Interviewer: Which residue stands out at this binding site?

Designer: A phenylalanine on one of the target's helices, which the starting minibinder surrounds with side chains from its second and third helices. The target is a DUF3703 domain-containing protein from Gammaproteobacteria. All structures and outcomes here are computed predictions, untested by experiment.

Interviewer: The target sequence is: MNFTQAAKPYVEEKLRDAQHAFTNQDEETEFKALEDAHVIGQHSTFHHTRVHYEMLKFGLKRKDTKEVFGQLFRLIGAVTKTAVGLLPEGNTGGANVSPFKPIPLSPANKVILDKIKHAQS

The 84-residue binder starts as: MSAKEMLKEIQKLVAKYGGEVAKLIMKDAPESDIYKAVEQFVEDVEKVFEKADNLNDKEKFILNFLKEMIKFVKSLVEIFKAEQ

The predicted pose of the binder on its target:
Amino acid sequence: MNFTQAAKPYVEEKLRDAQHAFTNQDEETEFKALEDAHVIGQHSTFHHTRVHYEMLKFGLKRKDTKEVFGQLFRLIGAVTKTAVGLLPEGNTGGANVSPFKPIPLSPANKVILDKIKHAQS
Amino acid sequence: MSAKEMLKEIQKLVAKYGGEVAKLIMKDAPESDIYKAVEQFVEDVEKVFEKADNLNDKEKFILNFLKEMIKFVKSLVEIFKAEQ
């Protein structure tokens, strides 16, 4: 099973969490779920692109200039595989963090990534 | 310029301007600085598009997709500038 297939159920769970938070008008929880989806899915071009598209939509709904234009570059980068060899572990993907900054994994996301790694073998 | 060379040039521009915009965001630079950086990115990418040559059908589809993405970026800058 390749990474994209192995990560799919976990990325989709976070995207469902984001959608649920959106319906409850909980923007903070919504974006946190998108951040988790980014951490989990960033090594898949498909999931990485999808998460940045969702973050772009989040910024557009809020008319947040920084999030919108930060996410546009990240979206184009994901689509074109810019800096594929330097995907920083734990990066949450928001415009408020450098795209090149590694961030310590949360315990929950570390467990998820370990499960994905075992499913790839 | 081949499609592969064009893609690499676009990747360089994404890294350059994406890094610049990230720095501007982190230091709370004026939004006008962000718009200028994005506008320069669009201009430089459009110059790369003009150099594409001898593309097969798959490569033409990818080029057209990238062109539409750049049109969208350009339109967003104009919309956001008009609101502020």

Each variant changes the binder and is compared with the parent, the best design so far. What comes of Y to Q at position 35 with F to G at position 41?

Designer: The predicted effect is strongly negative. In the parent's second helix, Y35 lies against target T65 and F69, and F41 against target F73 and I76. Without those rings, the binder cannot be placed reliably. Lost hydrophobic contact is a likely cause, and glycine may also loosen the helix.

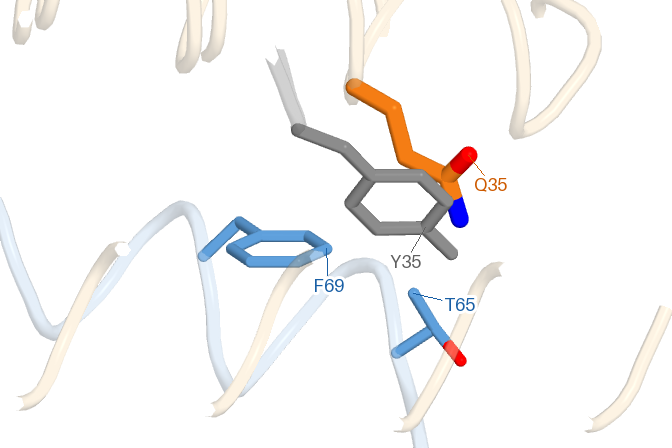
Y to Q at position 35, with the old side chain gray, the new one orange, and target T65 and F69 blue. Throughout, dashed lines are the polar contacts of just the one model drawn; only those that persist from model to model count as bonds in the text.

Interviewer: What about A to L at position 22?

Designer: It underperforms in silico. Alanine only grazes target P99, whereas leucine rests on that proline and neighbouring F100. However, binder Q11 loses its hydrogen bond to the target's T80 backbone, which may outweigh the gain.

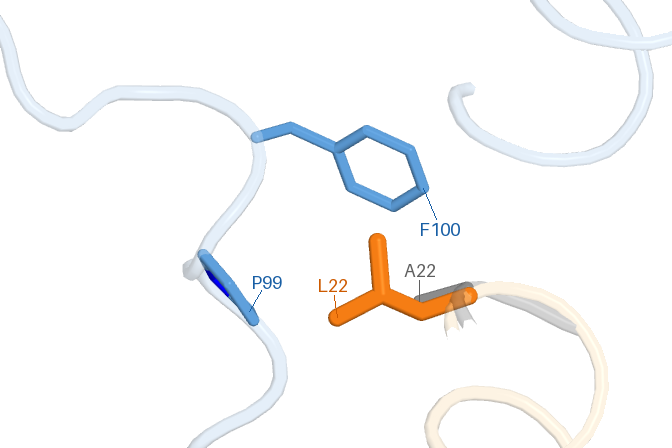
A to L at position 22 near target P99 and F100, with the old binder overlaid on the new pose.

Interviewer: And V to I at position 38?

Designer: That is predicted to weaken binding. Both side chains meet target F69 and F73, but binder I34 now loses that F69 contact. The extra methyl group may crowd a snug spot.

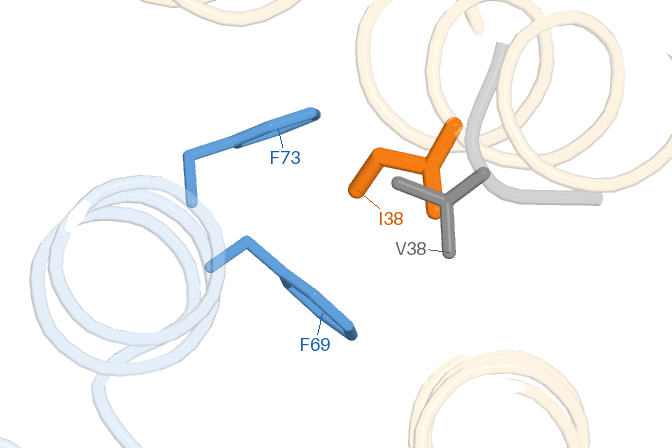
V to I at position 38, beside target F69 and F73.

Interviewer: How does E to Q at position 31 fare with F to K at position 41?

Designer: It underperforms badly in silico, and no dependable complex emerges. The parent's E31 hydrogen-bonds to target T65, while its F41 covers target F73 and I76. A charged lysine probably suits that greasy patch poorly, though neither change is isolated.

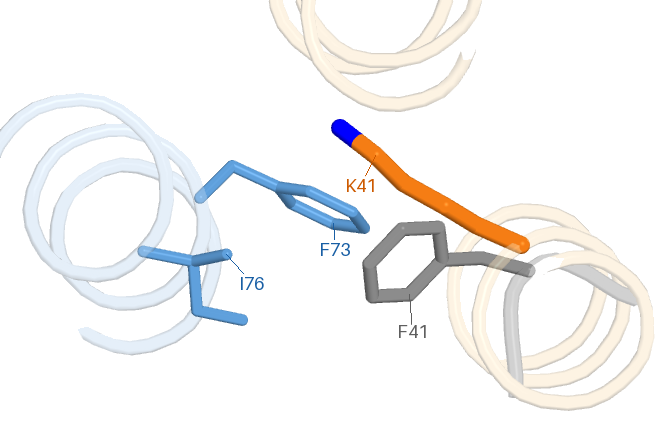
F to K at position 41, with target F73 and I76.

Interviewer: Take Q to D at position 11, V to Q at position 38 and M to I at position 69.

Designer: The predicted effect is negative. The binder shifts, and although its Q38 gains a hydrogen bond to the target's G70 backbone, the shorter D11 loses the one to target T80. Binder I69 meets target L75 instead of I76 and V79, and binder Y17 and V21 leave target F73.

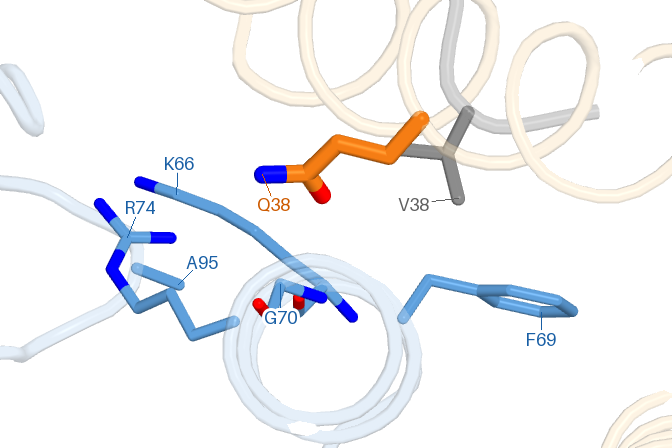
V to Q at position 38 near target F69 and G70, with the old binder overlaid on the new pose.

Interviewer: What of M to Q at position 26, E to I at position 31 and V to T at position 38?

Designer: Together they are predicted to strengthen binding, and this becomes the parent. Binder Q26 gives up steady contact with target S98. Binder I31 drops a hydrogen bond but lies against target T65 and K66. Threonine, close to valine in shape, keeps target F69 and F73. No single change can be credited.

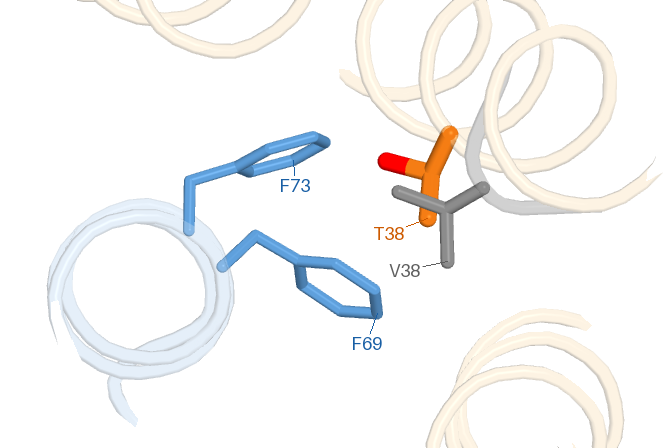
V to T at position 38, beside target F69 and F73.

Interviewer: Suppose we have F to L at both positions 72 and 80.

Designer: That variant underperforms in silico. Binder position 72 lets go of target L72. Binder F80 spans target L60, T65, V68 and F69, but leucine retains only F69. The rings seem to supply reach that leucine lacks.

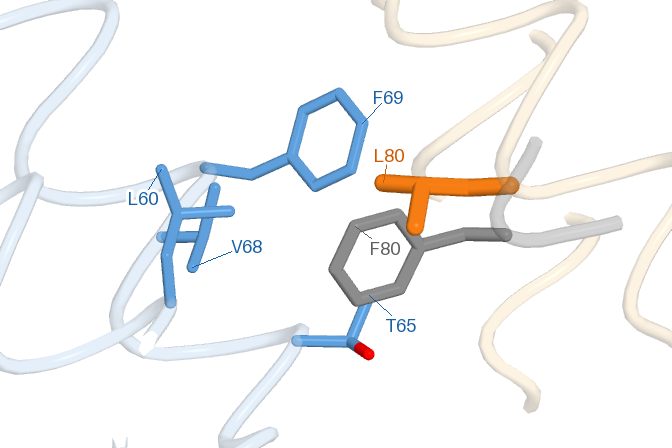
F to L at position 80, with target L60, T65, V68 and F69.

Interviewer: And Y to F at position 35 with I to K at position 62?

Designer: The predicted effect is positive, so both carry forward. Binder F35 still meets target T65 and F69, suggesting the hydroxyl is dispensable. Position 62 loses its contact with target A83. These contacts do not explain the gain.

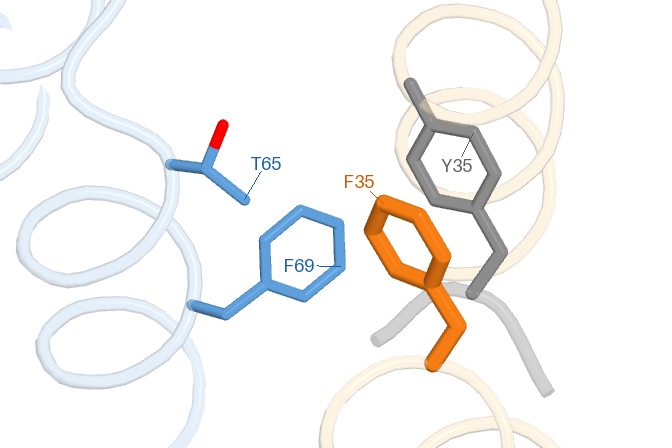
Y to F at position 35, beside target T65 and F69.

Interviewer: What follows from A to K at position 22, I to L at position 70 and F to E at position 80?

Designer: Binding is predicted to weaken sharply. Binder K22 brings a positive charge near target R74, inviting repulsion. Binder E80 hydrogen-bonds to target T65 but abandons the target's hydrophobic L60 and V68. Either could be costly. Position 70 has no stable contact before or after.

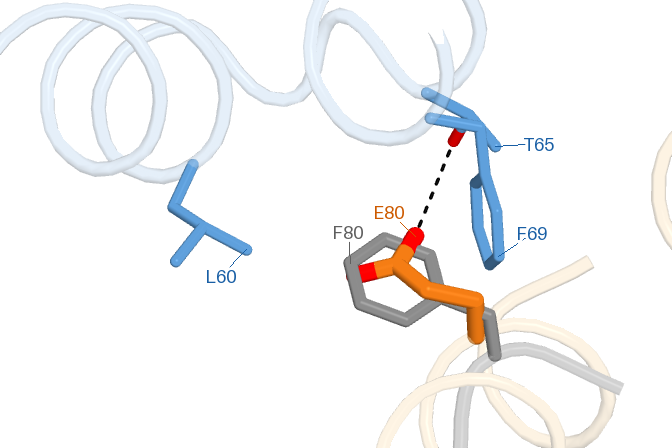
F to E at position 80 near target L60, T65 and F69, with the old binder overlaid on the new pose.

Interviewer: How about V to W at position 14 with Q to L at position 26?

Designer: The pair underperforms in silico. Tryptophan trades target T82 for F73, I76 and G77, and leucine settles against the target's N96 to S98 loop. Yet binder L7 and Q11 both lose target T80, so the added bulk may displace more useful contacts.

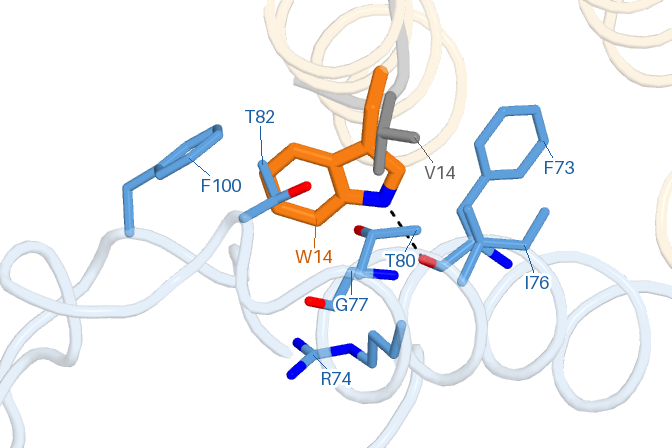
V to W at position 14, with target F73, I76, G77, T80 and T82.

Interviewer: Consider Q to H at position 26, L to V at position 66 and F to M at position 80.

Designer: They are predicted to weaken binding. Binder positions 26 and 66 make little contact either way. Methionine keeps target T65 and F69 but misses L60 and V68, as the other replacements for binder F80 do.

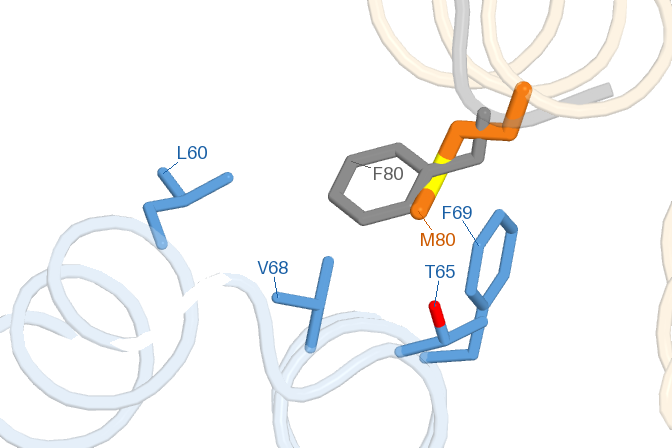
F to M at position 80, with target L60, T65, V68 and F69.

Interviewer: What does I to T at position 34 do?

Designer: The predicted effect is about neutral, and the parent stays. Both residues touch target F69, so this spot appears to tolerate a smaller, more polar side chain.

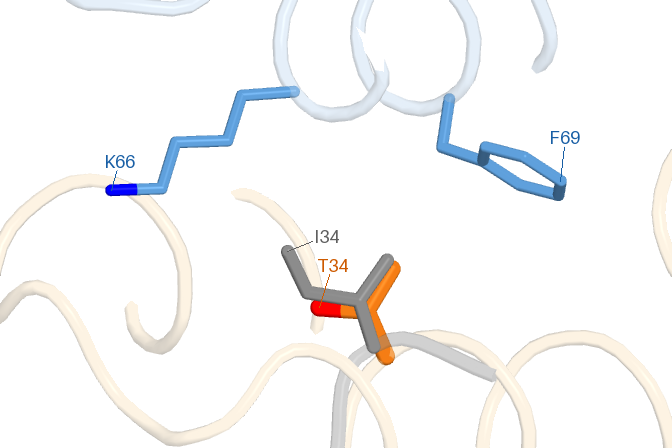
I to T at position 34, near target K66 and F69.

Interviewer: And I to F at position 10 with V to F at position 21?

Designer: That underperforms by a wide margin in silico. Binder F10 now leans on target I76 and T80, and binder F21 reaches target F69 as well as F73. Meanwhile, binder L7, F41 and F80 lose target T80, I76 and L60, respectively. The new rings may disturb the existing fit.

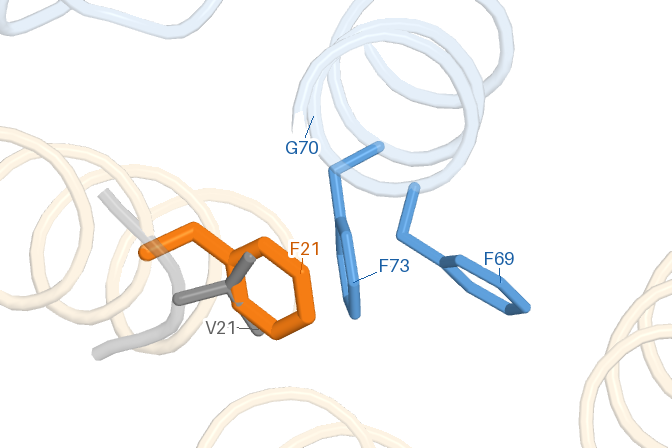
V to F at position 21, with target F69, G70 and F73.

Interviewer: What about Q to P at position 11?

Designer: Its predicted effect is negative. Proline still touches target T82 but cannot donate glutamine's hydrogen bond to the target's T80 backbone, and binder L7 loses that threonine too. Proline may also distort the first helix.

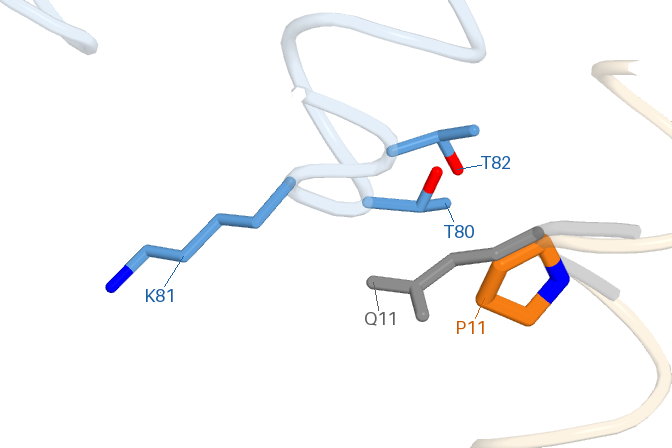
Q to P at position 11, beside target T80, K81 and T82.

Interviewer: How does A to L at position 22 fare on the current parent?

Designer: Here it outperforms in silico and is kept. Leucine now meets target N96 and S98, rather than P99 and F100 as earlier. Binder I25 also gains target N96, and binder Q11 keeps its hydrogen bond. The same change apparently fits differently depending on the rest of the binder.

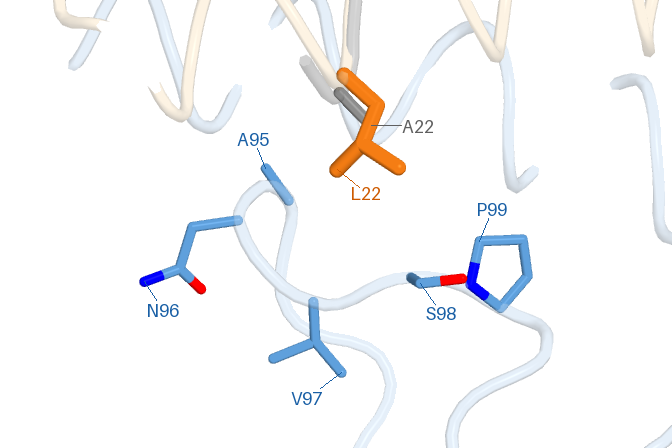
A to L at position 22, along the target loop from A95 to P99.

Interviewer: Then L to F at position 7 with L to I at position 22?

Designer: The predicted effect is large and negative. Binder position 7 loses target T80, and isoleucine faces target R74 and P99 instead of N96 and S98. Binder I25 and Q26 both lose target N96. Branching nearer the backbone may suit this loop poorly, but the phenylalanine could matter as much.

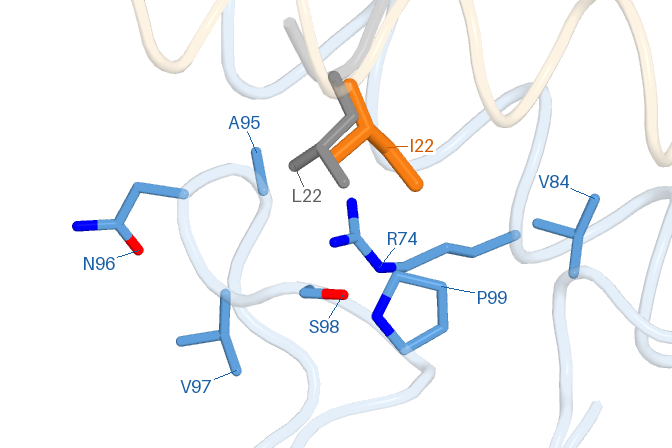
L to I at position 22, with target R74, N96, S98 and P99.

Interviewer: What happens with I to M at position 25 and L to Q at position 76?

Designer: They are predicted to weaken binding greatly. Methionine keeps target K66 and A95 but loses N96. Glutamine still touches target L72, placing a polar side chain against a hydrophobic one. A contact can persist while its chemistry plausibly worsens.

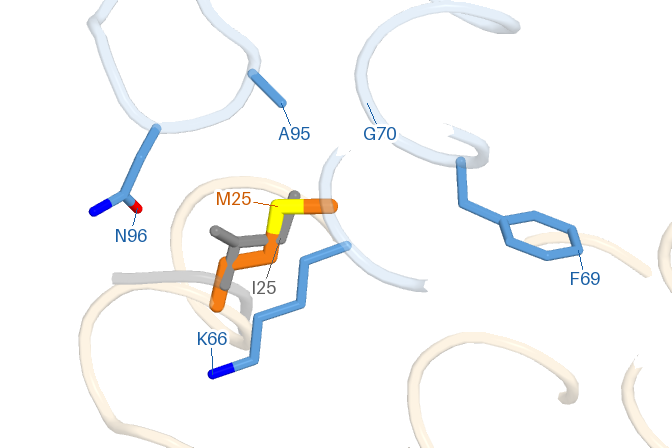
I to M at position 25, near target K66, A95 and N96.

Interviewer: And I to W at position 25 with Q to P at position 26?

Designer: This variant underperforms severely in silico. Tryptophan adds contact with target E67, and its backbone hydrogen-bonds to target K66, but binder D28 loses its salt bridge to that lysine. Proline removes the hydrogen bond to the target's N96 backbone. Those polar losses may outweigh the added surface.

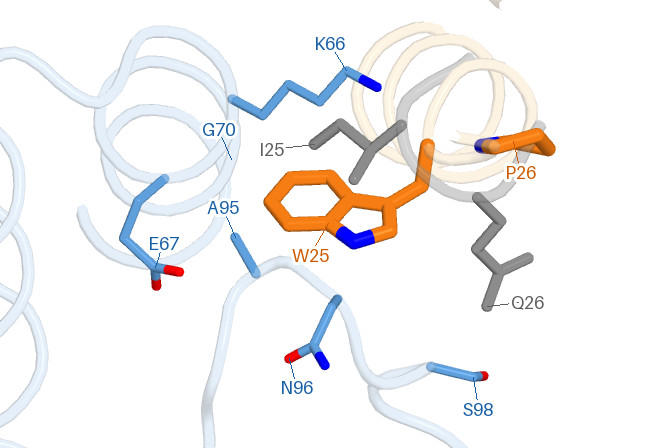
I to W at position 25 and Q to P at position 26, with target K66, E67, A95 and N96.

Interviewer: What of D to E at position 28, I to K at position 70 and V to E at position 73?

Designer: The predicted effect is strongly negative, with no trustworthy placement of the binder. In the parent, D28 pairs with target K66, I70 brushes target I76 and V73 sits on target L72. Charges facing those hydrophobic residues are a plausible problem, although the longer acid at position 28 could contribute.

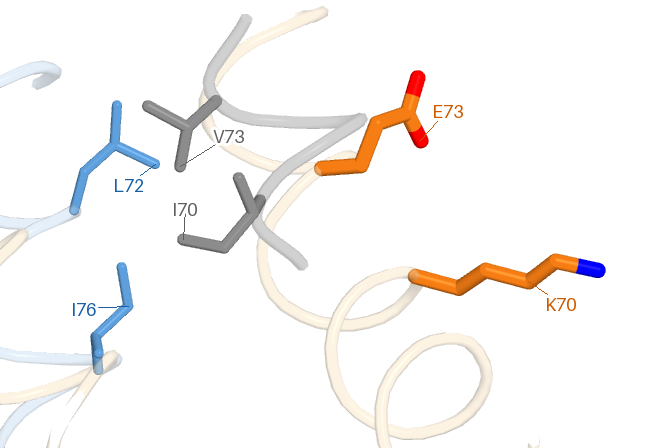
V to E at position 73 and I to K at position 70 near target L72 and I76, with the variant overlaid on the parent's pose.

Interviewer: Which design comes out best overall?

Designer: The one combining A to L at position 22, M to Q at position 26, E to I at position 31, Y to F at position 35, V to T at position 38 and I to K at position 62. It far outperforms the starting design in silico, and its interface is confidently predicted.

Its sequence is: MSAKEMLKEIQKLVAKYGGEVLKLIQKDAPISDIFKATEQFVEDVEKVFEKADNLNDKEKFKLNFLKEMIKFVKSLVEIFKAEQ

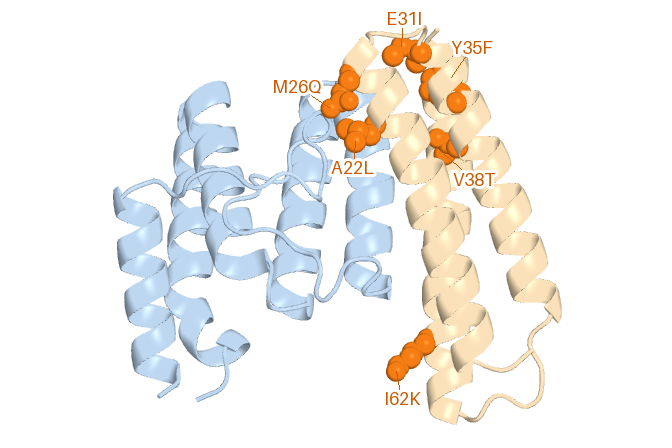
The final complex, with the target pale blue, the binder pale orange and side chains that differ from the start as orange spheres.

Interviewer: So what does this target want from a binder?

Designer: The predictions favor hydrophobic cover over target F69, L72, F73 and I76. The binder supplies it with aromatic rings at positions 17, 35, 41, 72 and 80, supported by V21, M69, V73, L76 and V77. Binder F80 also reaches target L60 and V68, which none of its replacements manages. Position 38 seems to prefer something compact, such as valine or threonine.

Around that core, they favor keeping the polar links from binder Q11 to the target's T80 backbone, binder Q26 to the target's N96 backbone, and binder D28 to target K66. Leucine at position 22 and isoleucine at position 25 fit the target loop around N96, though the leucine helps only in the later parent.

They disfavor charged or polar replacements for the large hydrophobic core residues, positive charge near target R74, and prolines or extra aromatic bulk in the first helix. Many of those lessons rest on combined changes, so they remain inferences. A new contact is best weighed against what it displaces elsewhere.